# Grease Beside Charge: Questioning an Antibody on an Acyltransferase Surface

How does a binder hold a surface that is oily in one place and charged in the next? The target is an acyltransferase from Bacteroidales. At this site F112, P113, L82, L98, V110 and I117 offer hydrophobic surface, while K83, K115 and D48 bring charges that lose water when covered and want something in return. The binder is an antibody Fv. H: marks its heavy chain and L: its light chain; residues without a prefix belong to the target. Numbering runs sequentially along each chain.

Every structure here is modelled, and each verdict on binding is computed from those models, not measured.

Target sequence: MGDSHGVISIGRNLAVSDIFLTTADVNNKITIGDDCLISAKVIVRGSDGHSIIDDSTGRRINPAKDVTIGDRVWIGYGVTILKGSVIGDDSVIGTNALVSGNIPAHSVAVGFPAKVIKENISWKEERIKS

Starting binder, the first current lead: VH: EVQLVESGGGLVQPGGSLRLSCAASGFTLSSYPMHWVRQAPGKGLEWVGWILPGHSMTDYADSVKGRFTISADTSKNTAYLQMNSLRAEDTAVYYCARFDEALDYWGQGTLVTVSS VL: DIQMTQSPSSLSASVGDRVTITCRASQDIDVVLAWYQQKPGKAPKLLIYSASSLQSGVPSRFSGSGSGTDFTLTISSLQPEDFATYYCQQYYNKHYTFGQGTKVEIK

Predicted complex (target, then binder):
Amino acid sequence: MGDSHGVISIGRNLAVSDIFLTTADVNNKITIGDDCLISAKVIVRGSDGHSIIDDSTGRRINPAKDVTIGDRVWIGYGVTILKGSVIGDDSVIGTNALVSGNIPAHSVAVGFPAKVIKENISWKEERIKS
Amino acid sequence: EVQLVESGGGLVQPGGSLRLSCAASGFTLSSYPMHWVRQAPGKGLEWVGWILPGHSMTDYADSVKGRFTISADTSKNTAYLQMNSLRAEDTAVYYCARFDEALDYWGQGTLVTVSS
Amino acid sequence: DIQMTQSPSSLSASVGDRVTITCRASQDIDVVLAWYQQKPGKAPKLLIYSASSLQSGVPSRFSGSGSGTDFTLTISSLQPEDFATYYCQQYYNKHYTFGQGTKVEIK
């Protein structure tokens, strides 16, 4: 993406009530995947540094400064997501949690800071469909 | 072994300032959220604030916001609590504590007395 | 802020008794709750985290249970060294709060 103020990439079918995104005044990238459900008062803070892309990892997006939110992530009310965080696909972030690191896919994380309390889960996509 | 040692407490007049230190050993301070918790004489525990040293982020209890500042010097493995505009109700033993799953290690505390 | 209310404020019990202390949160905090023990003149000591997980080095007579708004700390067989004040604490959101404490006295 450009070398301007930062890049925000959002996938298809985002359902969001209220989100604040900041990429700071340097090249940061915030990525939100497809089919995410994001509640209100969610804050995503980019960094003022640049991303380092490691070709051997395929940019799994582990730069400490970028934020990557995967596909089908459910983010609760009042969540804050800090620079360098990665939230894996199909995960749930509980209300008021602070994400400051990597949350694996298929996980529920809660608390301040967020800790994984359940793994190998799938969240309520069927309920949303019905 | 994990240890936290607070220092810098003492007697101070209302409106005065004091800086507390929390020296950490046995772990890298910048890897853990750090908290200050206080306890007035004969009273319960009251959370004061936290710092995320790796992100330069802090937050504070409403009772101290605008008067207290938490900082860290990762090169000295030490956290600080700068207390300004001190009031009698700030009299307490001040603890620093590390967060890992919960507040798993605490220092011995340092007493701050705010009195005319 | 999330208010944490402990009950009872104090209790007296005999060595060997089962002691139960409760903690109620003013809103749902899932299992994001810890219990601490504080002896006179000492710093608090972590006993239980995540509502029911026993901290390393804590005797197995201590246990925690609950989720949502209602939580319990149980001492299955009270020992003389267990006289102390016990605090629950939520870390569900950015502003941590403690219960007011429960003083346990040995008869």

## L:Y92->D

Q: L:Y92, in CDR-L3, lies only lightly against T95, N96, G111 and F112. Does the mutation L:Y92->D compromise recognition of the target?

A: Yes, recognition is predicted to be compromised, so the current lead stays as it is. The model cannot place D92 with confidence, so its new contacts are unknown. A likely reason is that a small, charged acid is a poor substitute for an aromatic ring beside F112.

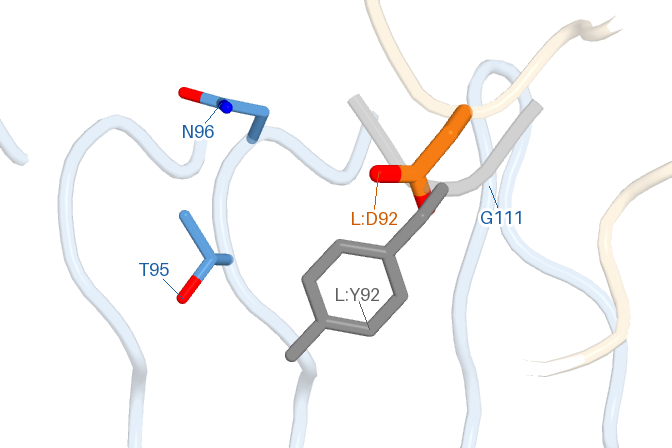
L:Y92->D in close-up, with the old side chain gray, the new one orange and target residues T95, N96 and G111 blue. Here and below, any dashes link polar atoms that lie close in one sampled model; the discussion ignores those that don't recur across predictions.

## H:L52->F

Q: H:L52, in CDR-H2, makes only slight contact with L82 and L98. What's the effect of H:L52->F on binding to the target?

A: Positive, by prediction, and this variant becomes the current lead. F52 now rests against L98, F112 and P113, and the backbone of neighbouring H:G54 gains a hydrogen bond to K83. The larger aromatic side chain probably covers more of the oily surface than leucine could.

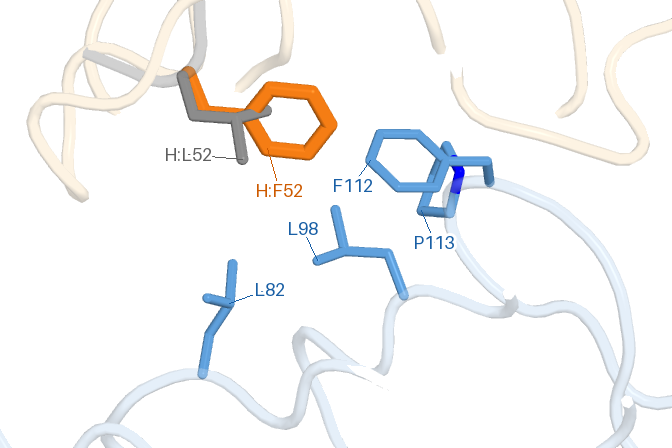
H:L52->F in close-up, the old binder laid onto the new pose, with target residues L82, L98, F112 and P113.

## H:S56->G

Q: H:S56, also in CDR-H2, sits against D48. Suppose H:S56->G were introduced into the binder. What would happen to its binding?

A: Probably little change at all, so the mutation is not carried forward. Glycine has no side chain, and the contact with D48 is no longer steady. The serine's touch on D48 therefore seems to be worth little in the model.

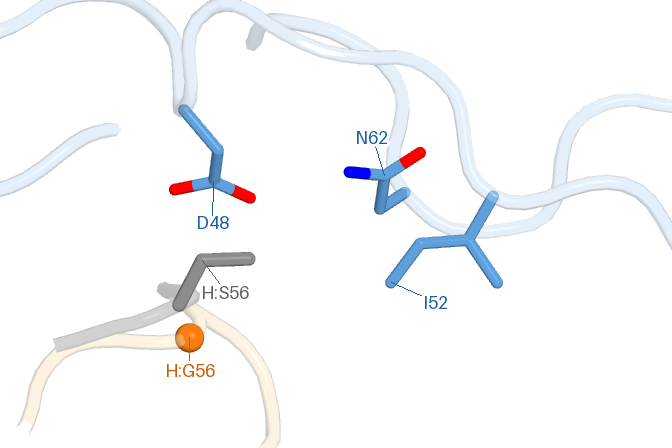
H:S56->G in close-up, with target residues D48, I52 and N62.

## H:P33->L with H:P53->R

Q: In the current lead neither H:P33 (CDR-H1) nor H:P53 (CDR-H2) has a steady contact with the target. Is the pair H:P33->L and H:P53->R deleterious to binding of the target?

A: No; it is predicted to be advantageous, and both mutations join the current lead. L33 settles on F112 and P113, and R53 lies along I52. Nearby, H:F52 shifts from F112 to L82 and S100 while keeping L98, H:H55 gains a hydrogen bond to K83, and H:M57 lets go of R45. Two idle positions now make contact, which may explain the gain, but the two mutations arrive together and their shares cannot be separated.

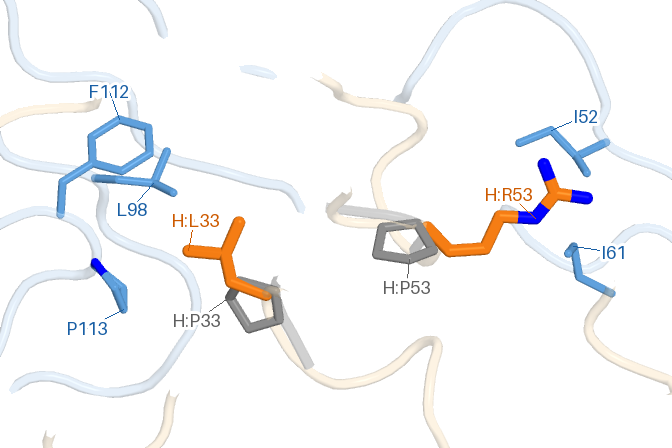
H:P33->L and H:P53->R in close-up, with target residues I52, I61, L98, F112 and P113.

## L:D30->E with L:Y92->F

Q: L:D30, in CDR-L1, just grazes V110 and I117, and L:Y92 still lies lightly over T95, N96, G111 and F112. Does changing them together, L:D30->E and L:Y92->F, compromise recognition of the target?

A: No, recognition is predicted to improve, and both mutations enter the current lead. E30 now lies firmly against V110 and I117, while F92 keeps the same light contacts as the tyrosine. Glutamate is one carbon longer than aspartate, which plausibly gives it the extra reach. Still, no variant tests either mutation alone.

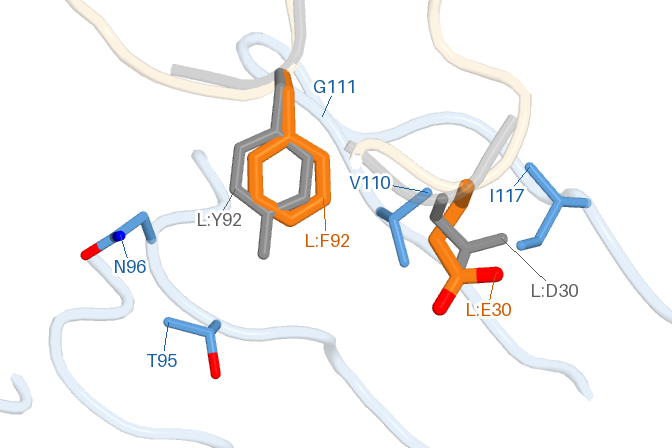
L:D30->E and L:Y92->F in close-up, with target residues T95, N96, V110, G111 and I117.

## L:Y96->A

Q: The side chain of L:Y96, in CDR-L3, hydrogen-bonds to the backbone of F112. What's the effect of L:Y96->A on binding to the target?

A: Negative, by prediction; the current lead keeps its tyrosine. A96 has no steady contact with the target. Alanine's small side chain can neither make the hydrogen bond nor fill the space of a ring, and either loss could be to blame.

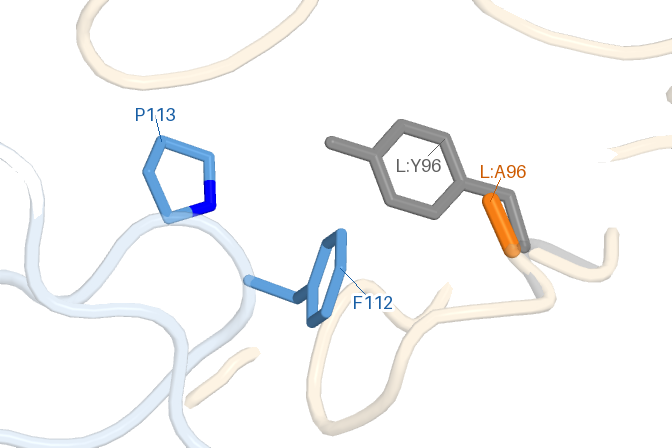
L:Y96->A in close-up, with target residues F112 and P113.

## L:K94->V

Q: L:K94, another CDR-L3 residue, lies against F112. Suppose L:K94->V were introduced into the binder. What would happen to its binding?

A: It would probably weaken, and by a large margin, so the lysine stays. Yet V94 still touches F112. Elsewhere H:H55 loses its hydrogen bond to K83, while H:S56 gains one to D48. Valine is shorter and uncharged, but these contacts do not really explain so steep a predicted fall.

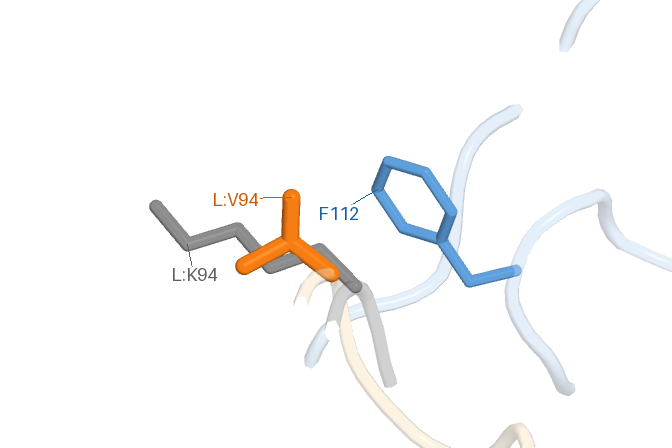
L:K94->V in close-up, with target residue F112.

## H:E101->Y with L:Y91->R

Q: H:E101, in CDR-H3, brushes K115, and L:Y91, in CDR-L3, pairs with F112 backbone to backbone. Is the combination of H:E101->Y and L:Y91->R deleterious to binding of the target?

A: Yes, strongly deleterious by prediction, and neither mutation is kept. The model places neither new side chain with confidence. One change removes a negative charge near a lysine, and the other puts a positive charge where an aromatic residue sat by F112. Either could hurt, and nothing here separates them.

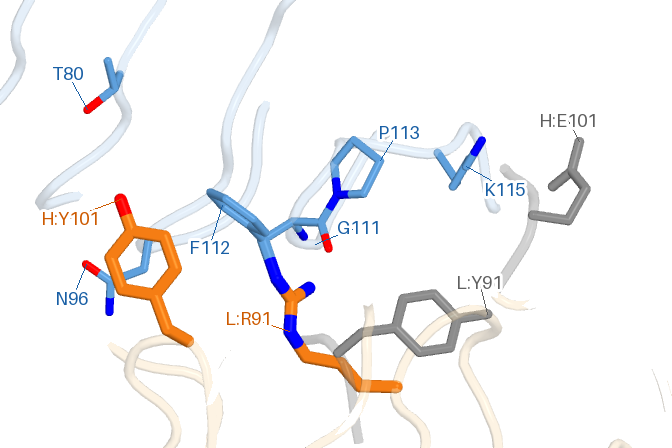
H:E101->Y and L:Y91->R in close-up, with target residues including N96, G111, F112, P113 and K115.

## H:S56->N with H:F99->M

Q: H:S56 sits on D48, and H:F99, in CDR-H3, covers P113. Does the double mutation H:S56->N and H:F99->M compromise recognition of the target?

A: No, recognition is predicted to be essentially unaffected, and the current lead stands unchanged. N56 touches I52 as well as D48, M99 still covers P113, and L:Y96 now also rests on F112. Methionine is large and nonpolar, so it can plausibly stand in for phenylalanine against a proline.

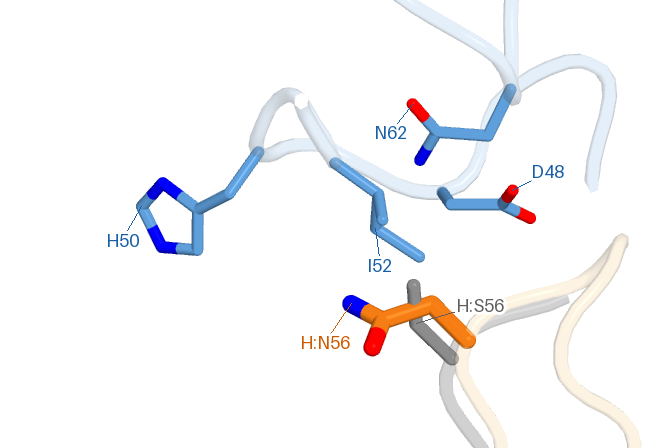
H:S56->N in close-up, with target residues D48, H50, I52 and N62.

## L:Y96->K

Q: Return to L:Y96, whose side chain hydrogen-bonds to the backbone of F112. What's the effect of L:Y96->K on binding to the target?

A: Negative, and heavily so by prediction; the tyrosine remains. K96 keeps a hydrogen bond to the F112 backbone, but the modelled pose shifts. So that bond alone does not appear to be enough. Lysine, like alanine, lacks the aromatic ring, and it adds a charge.

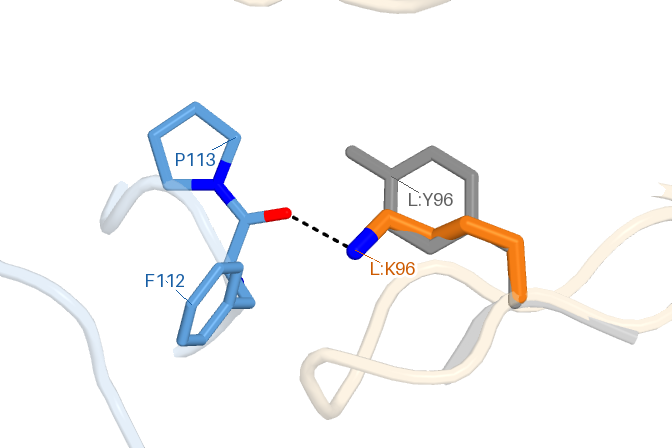
L:Y96->K in close-up, with target residues F112 and P113.

## H:H55->I

Q: H:H55, in CDR-H2, lies on L82 and K83 and hydrogen-bonds to K83. Suppose H:H55->I were introduced into the binder. What would happen to its binding?

A: It would probably weaken, so the histidine stays. I55 holds L82 and touches D48 but gives up K83. H:S56 leaves D48, and L:N93 picks up N96. Isoleucine's side chain cannot hydrogen-bond, which likely leaves the lysine poorly served.

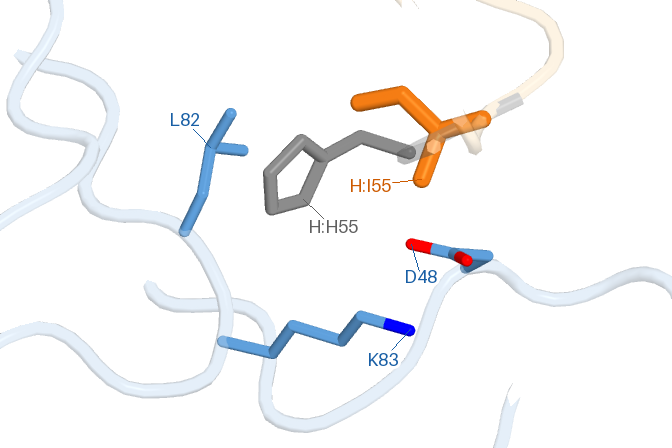
H:H55->I in close-up, with target residues D48, L82 and K83.

## H:W50->F with H:H55->L

Q: H:W50, in CDR-H2, covers F112, and H:H55 serves L82 and K83 as before. Is the pair H:W50->F and H:H55->L deleterious to binding of the target?

A: Yes, deleterious by prediction, and the current lead is kept. F50 still covers F112, but L55 has no steady contact. H:G54 loses its backbone hydrogen bond to K83, and H:F52 loses L98, which H:M57 picks up. Losing the polar partners of K83 is a likely cause, though the smaller ring at 50 may contribute.

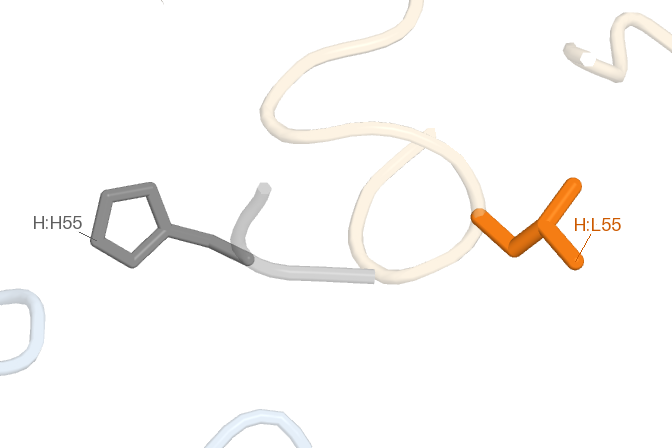
H:H55->L in close-up, the old binder laid onto the new pose, with no target residue close enough to be drawn.

## H:H55->W with H:F99->G

Q: H:H55 still holds L82 and K83, and H:F99 covers P113. Does the pair H:H55->W and H:F99->G compromise recognition of the target?

A: Yes, recognition is predicted to be compromised, and neither mutation is kept. W55 spreads over L82, K83 and S100 and bonds to the K83 backbone, but G99 has no steady contact. H:D100 trades its backbone hydrogen bond to K115 for a salt bridge, H:E101 moves onto K115, H:G54 loses its bond to K83, and L:E30 slips off I117. Glycine leaves P113 without a side chain at 99, a plausible cause, though the pair is not separated.

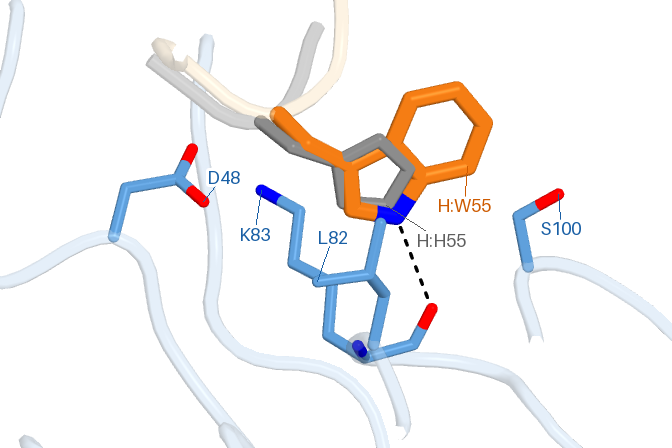
H:H55->W in close-up, with target residues D48, L82, K83 and S100.

## L:N93->Y

Q: L:N93, in CDR-L3, lightly touches N96 and F112. What's the effect of L:N93->Y on binding to the target?

A: Neutral, by prediction, so the asparagine stays. Y93 rests more firmly on N96, yet the added contact appears to bring no real benefit. More surface at the edge of a site need not mean tighter predicted binding.

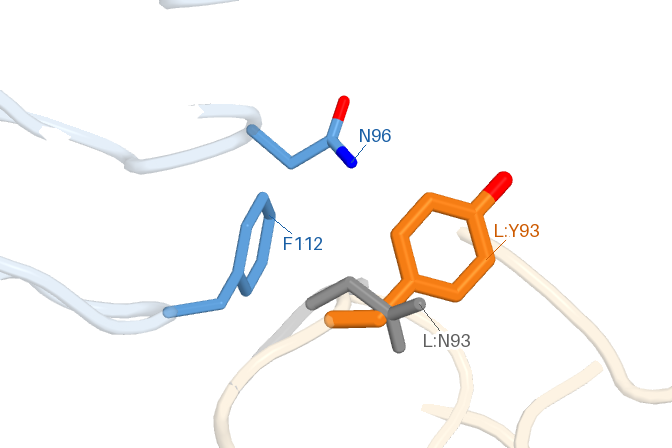
L:N93->Y in close-up, with target residues N96 and F112.

## The resulting binder

The overall best is the current lead as it now stands, carrying H:P33->L, H:L52->F, H:P53->R, L:D30->E and L:Y92->F. It is predicted to bind far better than the starting binder, though its modelled interface earns only moderate confidence.

Final binder sequence: VH: EVQLVESGGGLVQPGGSLRLSCAASGFTLSSYLMHWVRQAPGKGLEWVGWIFRGHSMTDYADSVKGRFTISADTSKNTAYLQMNSLRAEDTAVYYCARFDEALDYWGQGTLVTVSS VL: DIQMTQSPSSLSASVGDRVTITCRASQDIEVVLAWYQQKPGKAPKLLIYSASSLQSGVPSRFSGSGSGTDFTLTISSLQPEDFATYYCQQYFNKHYTFGQGTKVEIK

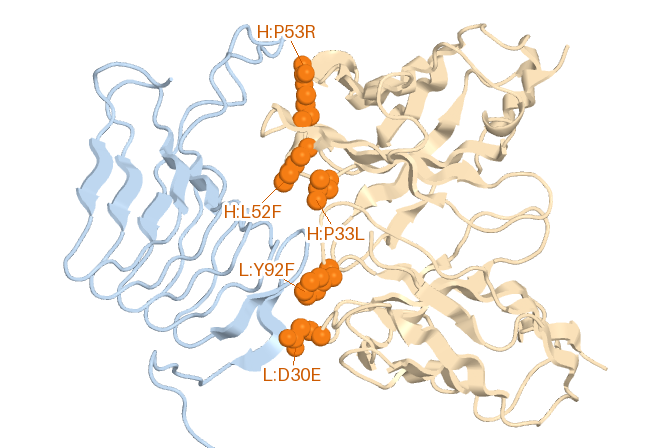
The whole final complex, with the target pale blue, the binder pale orange and the side chains that differ from the start as orange spheres.

## What this target wants from a binder

The predictions favor nonpolar bulk around F112 and P113. H:L33 and H:W50 supply it, and H:F99 covers P113, where methionine seems tolerable and glycine is suspect. H:F52 reaches across to L82, L98 and S100, and it is the one improvement seen on its own.

L:Y96 looks like a position to keep: alanine and lysine both fall short, so the predictions favor its ring together with its hydrogen bond. L:K94 is also best left alone, at least against valine, for reasons the contacts leave open. At L:92 an aromatic residue is favored over an acid.

K83 seems to want a polar partner beside a hydrophobic one for L82, and histidine at H:55 provides both. Isoleucine there is predicted to be worse; leucine and tryptophan also lose, but only in company with other mutations. Around K115, keeping the acidic H:E101 looks prudent, though its only test is a paired one. At the rim, H:R53 on I52 and L:E30 on V110 and I117 come with gains, each alongside a partner.

H:S56 and L:N93 appear forgiving, and so offer little to gain. What the predictions advise against is stripping side chains from the center, or giving K83 only grease.